User: The target is small ribosomal subunit protein uS10 from Acinetobacter baumannii.

Target sequence: MSNQRIRIRLKSFDHRLIDQSAQEIVETAKRTGAQVCGPIPMPTRIERFNVLTSPHVNKDARDQYEIRTYKRLIDIVQPTDKTVDALMKLDLAAGVDVQIALG

Starting antibody Fv: VH: QVQLQQSGPRLVRPSQTLSLTCAISGDSVSAEDKQWSWIRQSPSRGLEWLGRTFYDEKFTNDYAVSVKSRITVNPDTSRNQFTLQLNSVTPEDTALYYCARQDEYQSGDGSYFAYWGQGTLVTVSS VL: QSALTQPASVSGSPGQSITISCTGTSSDVEEYFDVSWYQQHPDKAPKVLLYEASERASGVSSRFSGSKSGNTASLTISGLQAEDQADYHCSSELWTGRSVFGGGTKLTVL

Predicted complex (target, then binder):
């Protein structure tokens, strides 16, 4: 039996996709008998940009745009061999970045 | 300019609840890319991060394992402040308490304590 | 017990350079080790000096610099001055996003 944890960090520009993917991971791990903590939301990364809207309104006519990166953490406690197999077979949506760490 | 102004009682009896307030000016407690934290300092333990709140569609809290069973951090958007509530205190909770704003690293993976309140020395004693 | 280890004290003479180390001692810290550094004078709140290992906070003298290698970060103060006498703290984030502090280093300027 393993005392290892499977630690999963998800990142996405789309909060619905990340929450759907997080839910799929949690449900999959629970079905294999593992104990799951999460998904835990993390502070959203916000990158802000100023873009001029038109040359003819040069002085104060600026739009601020932002790109948001959502983050979720999942901690799988006492994973089984079936847990690992099931997670490796998951077909997660494109646009969700997954980082997995053993600890 | 961002300023954090702390308030709250300096003396608390054992088994009671310690309650401190951090008022924010120059920013919003609901700013999505900021975290609002409580930290304490004592000679025996040095600086100790206690917990945080942050807004991502809703307020989410996270706490240090050592105090998780006793702590609550409460944001208040109408007063633009956040509070620390630490239940069932003992003399070991005697410390100088700080609030702080955590700002994200430029990489997006990590944060640091950019602004600090002035500190409130809380003594837990009969 | 801190997940970050600092020397308890360091000393130097005016004009010298000194280095304060901060070492991650927990597996939760090692993977993405980055630190921030804080200066604290007596009876004052800490003030950020560096973040992301080497980025200087606004208004901080270029005499303060930082680096990291593996799970050890370093704060270097060059051209040591009397007002540099203070406590210095490092901080990092655990994998969970929770913050931890080192035990602090008292710098004495001789």
């Amino acid at each position: 039996m393993s005392n290892q944890r499977i630690r999963i960090r998800l990142k996405s520009f789309d909060h619905r996709l990340i929450d759907q993917s997080a839910q799929e991971i949690v449900e999959t791990a629970k079905r294999t008998g593992a104990q799951v903590c999460g998904p835990i939301p993390m502070p959203t990364r916000i990158e802000r940009f100023n873009v001029l809207t038109s040359p003819h309104v040069n002085k104060d006519a600026r739009d601020q745009y932002e790109i948001r990166t959502y983050k979720r953490l999942i901690d799988i406690v006492q994973p089984t061999d079936k847990t690992v197999d099931a997670l490796m077979k998951l077909d997660l949506a494109a646009g969700v970045d997954v980082q997995i760490a053993l600890g | 300019q961002v300023q954090l102004q702390q308030s709250g009682p300096r003396l608390v009896r054992p088994s009671q609840t310690l309650s401190l307030t951090c008022a924010i000016s120059g920013d919003s407690v609901s700013a999505e890319d900021k975290q609002w934290s409580w930290i304490r300092q004592s000679p025996s333990r040095g600086l100790e991060w206690l917990g945080r709140t942050f807004y991502d569609e809703k307020f989410t809290n996270d706490y240090a394992v050592s105090v998780k069973s006793r702590i609550t951090v409460n944001p208040d958007t109408s007063r633009n402040q956040f509070t620390l509530q630490l239940n069932s205190v003992t003399p070991e909770d005697t410390a100088l308490y700080y609030c702080a704003r955590q700002d994200e690293y430029q990489s997006g993976d990590g944060s640091y304590f950019a602004y600090w309140g002035q500190g409130t020395l809380v003594t837990v004693s009969s | 017990q801190s997940a970050l280890t600092q020397p308890a004290s360091v000393s130097g003479s005016p004009g010298q350079s000194i280095t304060i180390s901060c070492t991650g001692t927990s597996s939760d810290v090692e993977e993405y080790f980055d630190v921030s550094w804080y200066q604290q004078h007596p009876d004052k709140a800490p003030k950020v000096l560096l973040y992301e290992a080497s980025e200087r906070a606004s208004g901080v003298s270029s005499r303060f610099s930082g680096s990291k290698s593996g799970n050890t970060a370093s704060l270097t103060i060059s051209g040591l001055q009397a007002e540099d006498q203070a406590d210095y703290h490092c901080s990092s984030e655990l994998w969970t996003g929770r913050s931890v502090f080192g035990g602090g280093t008292k710098l004495t300027v001789l």

Reply: All structures and binding effects here are a prediction model's presumably reasonable guesses, not measurements.

User: Numbering each chain sequentially, with H: for heavy, L: for light and no prefix for the target, what does H:F54Y do?

Reply: H:Phe54, in CDR-H2, rests against Met42 and Pro43. Predicted binding is essentially unchanged, so the starting design remains the running best. Tyrosine keeps only the Pro43 contact, and its hydroxyl appears to add little here.

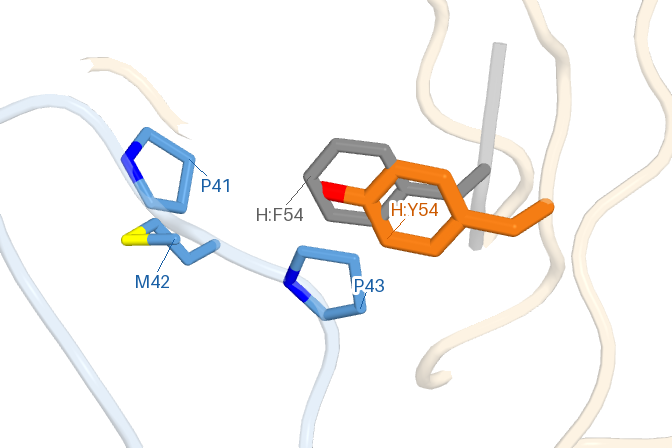
H:F54Y near Pro41, Met42 and Pro43, with the old side chain gray, the new one orange and target residues blue. Here and below, any dashes link polar atoms that lie close in one sampled model; only those that persist from model to model count as bonds in the text.

User: What about H:R52V with L:W95D?

Reply: H:Arg52 grazes Met42 and Pro43. L:Trp95, in CDR-L3, lies against Arg7, Leu73 and Ile74, with a backbone hydrogen bond to Arg9. Predicted binding is far weaker, and no reliable pose emerges. Losing the aromatic ring may matter, but neither swap is isolated.

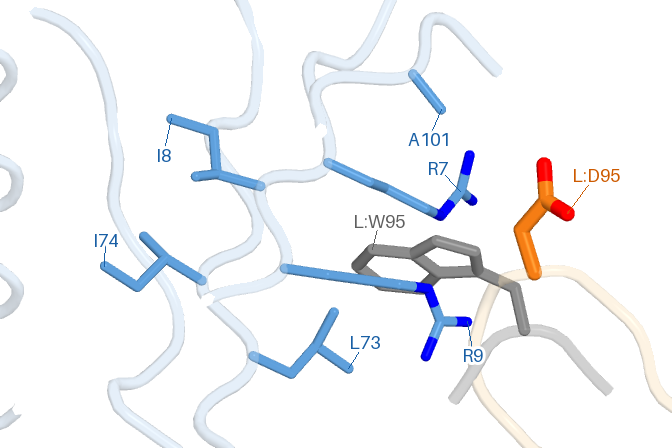
L:W95D beside Arg7, Arg9, Leu73 and Ile74.

User: And H:F54M, L:D28Y and L:W95Y together?

Reply: These replace the ring on Met42 and Pro43, a CDR-L1 salt bridge to Arg7, and that same tryptophan. The mutant has much weaker predicted binding. It cannot be placed confidently, so no contacts explain the drop.

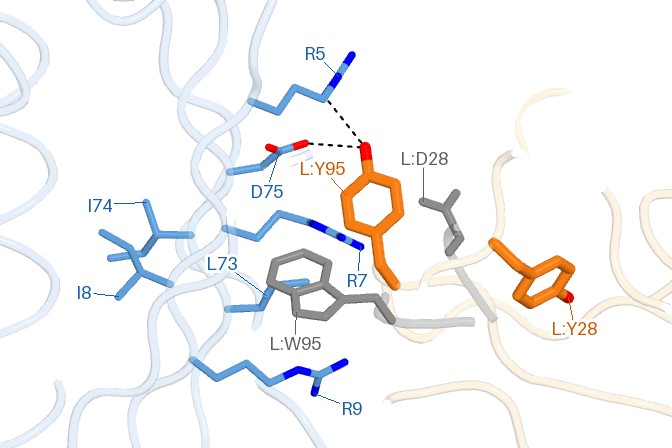
L:W95Y and L:D28Y near Arg7, Arg9 and Leu73.

User: How do H:D56Y and L:D28E fare?

Reply: H:Asp56, in CDR-H2, hydrogen-bonds to Thr44 and pairs with Arg72, while L:Asp28 pairs with Arg7. Predicted binding is stronger, making this the running best. H:Tyr56 sits against Pro41, Tyr70 and Arg72, hydrogen-bonding to the last, whereas L:Glu28 has no consistent partner. The added packing may outweigh the lost salt bridges.

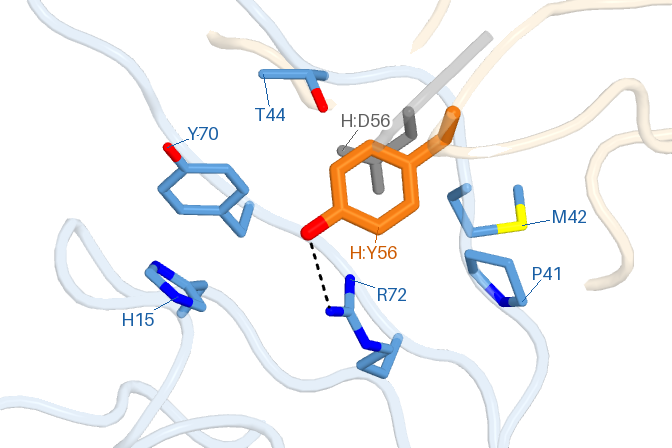
H:D56Y among Pro41, Thr44, Tyr70 and Arg72.

User: What happens with H:D33Y, H:R52M and H:F54I?

Reply: H:Asp33, in CDR-H1, touches Ile46 and pairs with Arg48. H:Arg52 has no lasting contact, and H:Phe54 covers Met42 and Pro43. Predicted binding weakens sharply, leaving no trustworthy pose. Losing the salt bridge or the ring could be responsible.

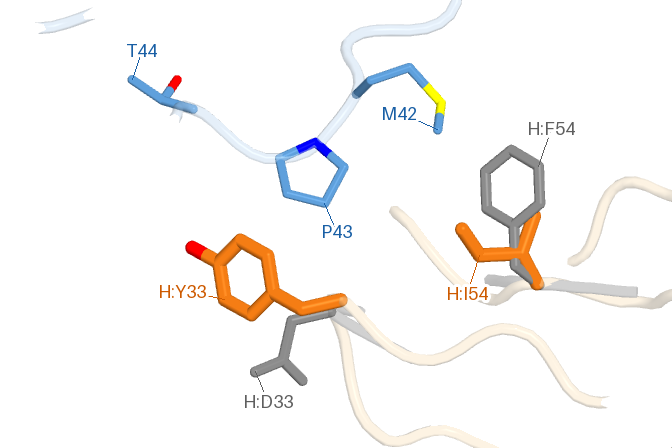
H:D33Y and H:F54I near Met42, Pro43 and Thr44, with the old binder laid onto the new pose.

User: What about H:F54Y, H:Y56V and H:E104Q?

Reply: H:Phe54 meets Met42 and Pro43, H:Tyr56 meets Pro41, Tyr70 and Arg72, and H:Glu104 in CDR-H3 pairs with Lys71. With stronger predicted binding, this mutant becomes the running best.

H:Tyr54 keeps the packing and hydrogen-bonds to Pro41's backbone, while H:Val56 touches Pro41 and Pro43. H:Gln104 lies along Arg45, hydrogen-bonding to Lys71 and Thr44's backbone. Both new hydrogen-bond donors probably suit this loop's exposed backbone. Since H:F54Y alone is neutral earlier, any benefit from it seems to depend on its neighbors.

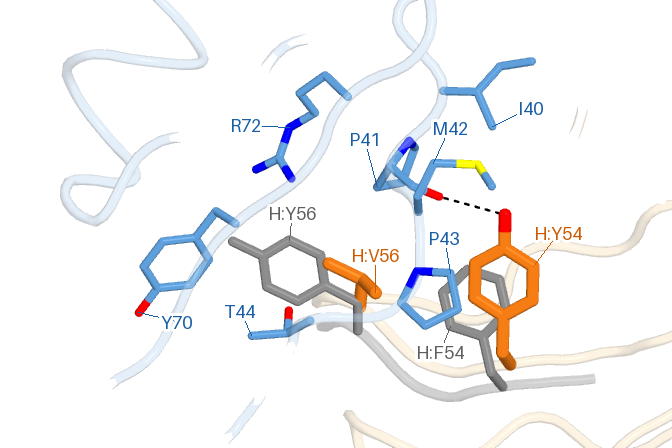
H:Y56V and H:F54Y beside Pro41, Met42 and Pro43.

User: And H:Q35L with H:V56I?

Reply: Both old residues touch Pro43, and H:Val56 also reaches Pro41. The pair weakens predicted binding. Leucine stays on Pro43, but isoleucine shifts to Thr44 and Ile46, and H:Tyr54 loses Met42. The extra bulk may disturb the fit, or glutamine's polar group may be missed.

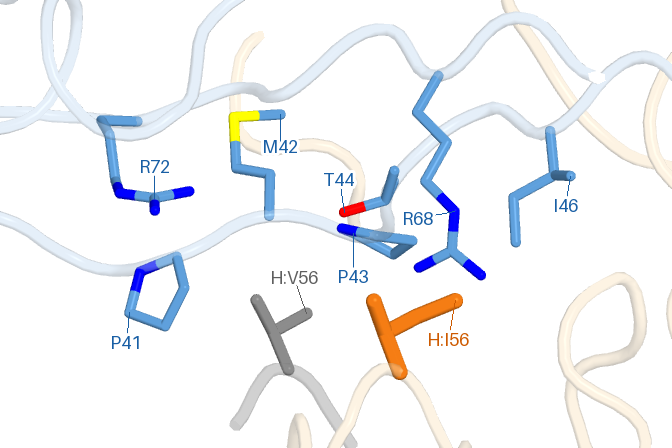
H:V56I near Pro41, Pro43, Thr44 and Ile46.

User: What does H:Q104W do alone?

Reply: H:Gln104 links Thr44's backbone and Lys71 while resting on Arg45. Binding is predicted to be far weaker. Tryptophan keeps the Thr44 bond and covers Pro43 through Arg45, but loses the Lys71 bond, and H:Val56 leaves Pro41. This spot apparently suits a slimmer side chain that can accept a hydrogen bond from lysine.

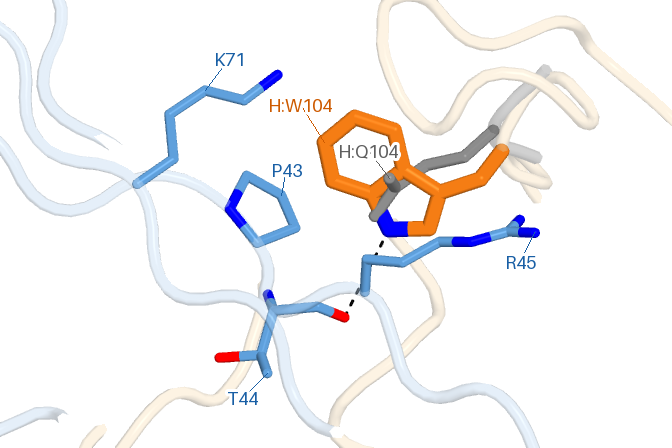
H:Q104W among Pro43, Thr44, Arg45 and Lys71.

User: How about H:Q35L, H:D109E and L:E30D?

Reply: H:Gln35 touches Pro43, while H:Asp109 and L:Glu30 form salt bridges with Lys11 and Arg9, respectively. Predicted binding comes out weaker. Those contacts all survive, although H:Asp33 loses Arg48 and H:Glu57 gains Arg72. Both mutants containing H:Q35L fall behind, which casts suspicion on that swap without isolating it.

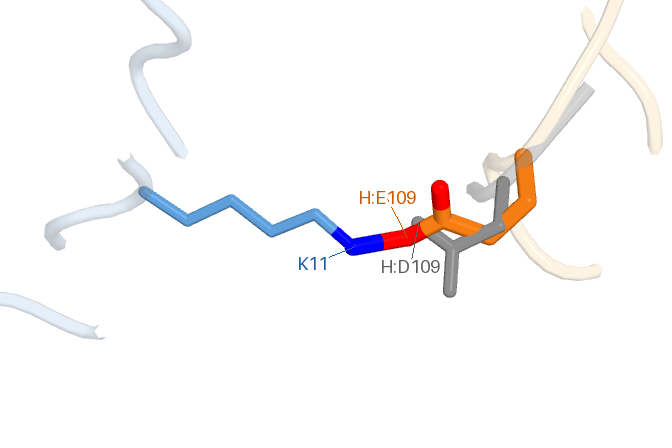
H:D109E beside Lys11.

User: What about L:T96D?

Reply: L:Thr96, in CDR-L3, only brushes Arg7, Met42 and Leu73. The swap strengthens predicted binding and joins the running best. Aspartate merely skims Met42 and Leu73, so contacts don't explain the gain. General attraction to this basic surface is one possibility.

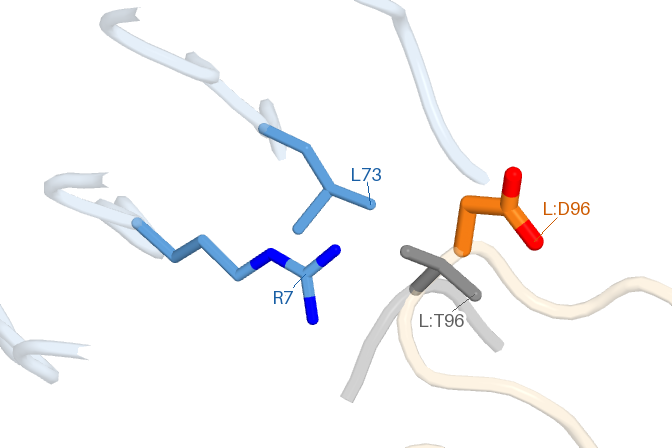
L:T96D near Arg7 and Leu73.

User: And L:W95F?

Reply: L:Trp95 now lies against Arg7, Arg9, Leu73 and Asp75. Predicted binding holds level, so the running best keeps tryptophan. Phenylalanine retains the backbone bond to Arg9 and contacts Arg7 through Arg9, Leu73 and Gln99 through Ala101. Either ring seems adequate against these strands.

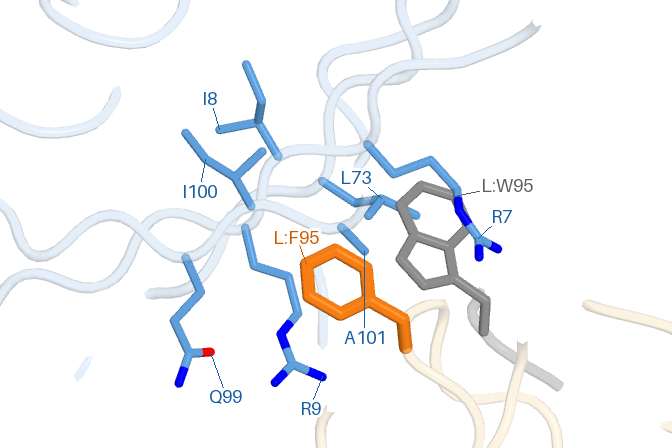
L:W95F among Arg7, Arg9, Leu73 and Ala101.

User: What if L:W95F comes with H:T60Y and H:Y105G?

Reply: The tryptophan sits as before, H:Thr60 in CDR-H2 grazes Pro41, and H:Tyr105 in CDR-H3 has no stable contact. Predicted binding is stronger, and all three swaps enter the running best.

H:Tyr60 covers Ile40 and Pro41, H:Gly105 makes a backbone hydrogen bond to Arg45 as H:Ser107 loses one, and L:Phe95 packs as it does alone. Because L:W95F is neutral by itself, the heavy-chain swaps probably contribute, perhaps through broader packing and a more flexible loop.

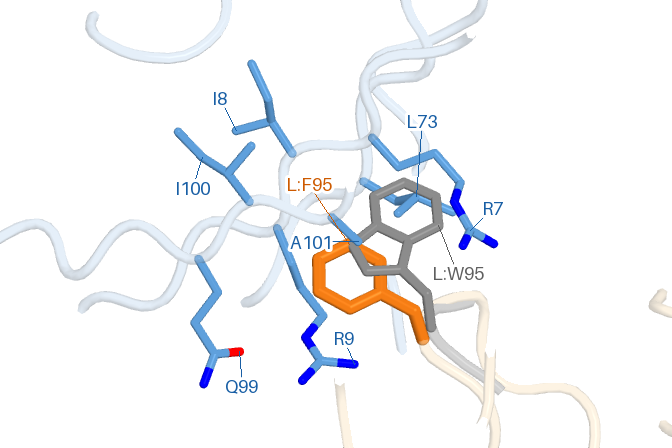
L:W95F near Arg7, Arg9 and Leu73, with the old binder laid onto the new pose.

User: What does L:Y32F change?

Reply: L:Tyr32, in CDR-L1, lightly touches Arg9. Predicted binding is about the same, and the running best stands. Phenylalanine reaches Ile100 and Ala101, and H:Asp109 gains Arg9 and Gln99. Losing the links from H:Gly108 to Lys71 and from L:Glu28 to Arg7 may offset that.

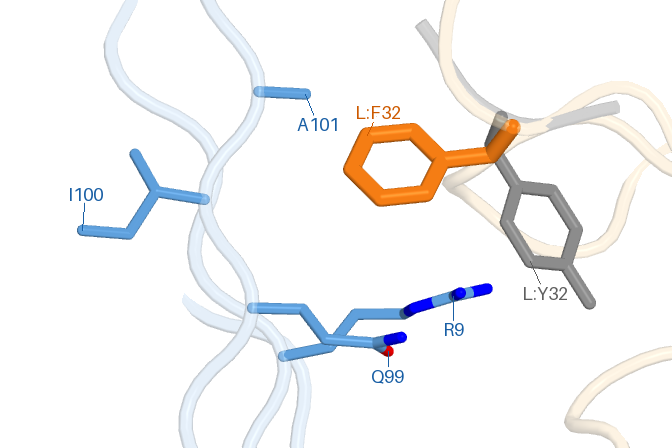
L:Y32F near Arg9, Ile100 and Ala101.

User: And H:Y54F, H:Q106P and L:E31K?

Reply: H:Tyr54 bonds to Pro41's backbone, H:Gln106 bonds through its own backbone to Arg45, and L:Glu31 skims Ala101 and Leu102. There is no clear change in predicted binding, so none is kept. Phenylalanine loses the hydrogen bond but covers Pro41 through Pro43, proline preserves the Arg45 bond, and lysine finds no steady partner. The ring at H:54 seems to matter more than its hydroxyl.

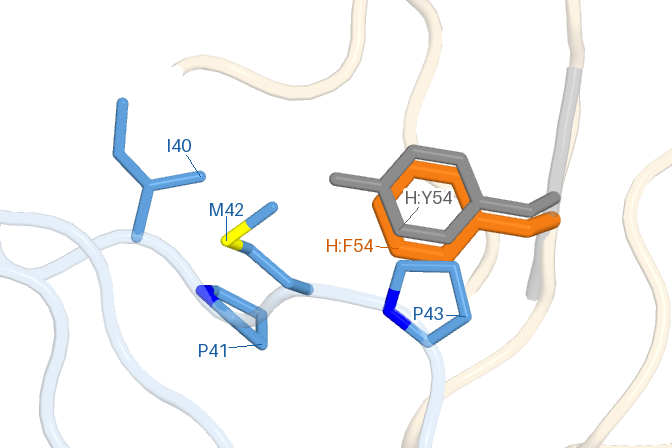
H:Y54F beside Ile40, Pro41, Met42 and Pro43.

User: What about L:F95E?

Reply: L:Phe95 spans Arg7 through Arg9, Leu73 and Gln99 through Ala101. This swap leaves predicted binding far weaker. Glutamate pairs with Arg7 and keeps the backbone bond to Arg9, but gives up most of the packing. A salt bridge apparently cannot replace the ring.

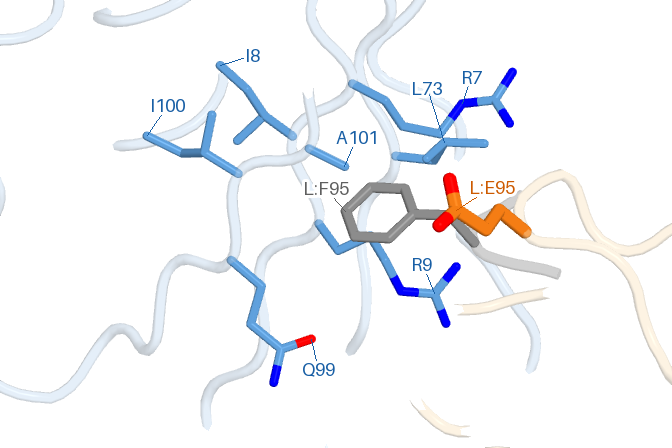
L:F95E among Arg7, Arg9, Leu73 and Ala101.

User: Which design is best overall?

Reply: It carries H:F54Y, H:D56V, H:T60Y, H:E104Q, H:Y105G, L:D28E, L:W95F and L:T96D. Its predicted binding is far stronger than the starting design's, with a confidently modelled interface.

Final sequence: VH: QVQLQQSGPRLVRPSQTLSLTCAISGDSVSAEDKQWSWIRQSPSRGLEWLGRTYYVEKFYNDYAVSVKSRITVNPDTSRNQFTLQLNSVTPEDTALYYCARQDQGQSGDGSYFAYWGQGTLVTVSS VL: QSALTQPASVSGSPGQSITISCTGTSSEVEEYFDVSWYQQHPDKAPKVLLYEASERASGVSSRFSGSKSGNTASLTISGLQAEDQADYHCSSELFDGRSVFGGGTKLTVL

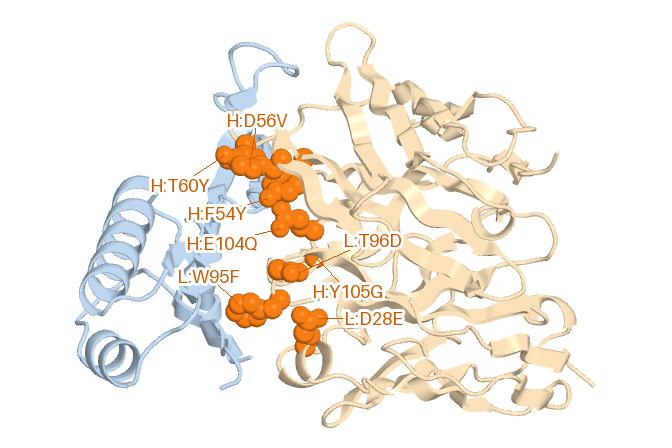
The whole final complex, with the target pale blue, the binder pale orange and side chains that differ from the start as orange spheres.

User: What does this target want from a binder?

Reply: The predictions favor phenylalanine or tryptophan at L:95, against the strands around Arg7, Arg9 and Leu73. Along the Ile40 to Thr44 loop, they favor aromatic rings at H:54 and H:60 with a compact valine at H:56. In CDR-H3, glutamine at H:104 links Thr44 and Lys71, while the backbone of H:Gly105 and its neighbor holds Arg45. These heavy-chain gains come from combined swaps, so individual credit is uncertain.

Acidic side chains at H:32, H:33, H:109 and L:28 meet Arg68, Arg48, Lys11 and Arg7, respectively, and aspartate is also favored at L:96.

The predictions argue most clearly against an acid at L:95 and bulky tryptophan at H:104. More tentatively, they disfavor leucine at H:35, losing the ring at H:54 and replacing H:Arg52.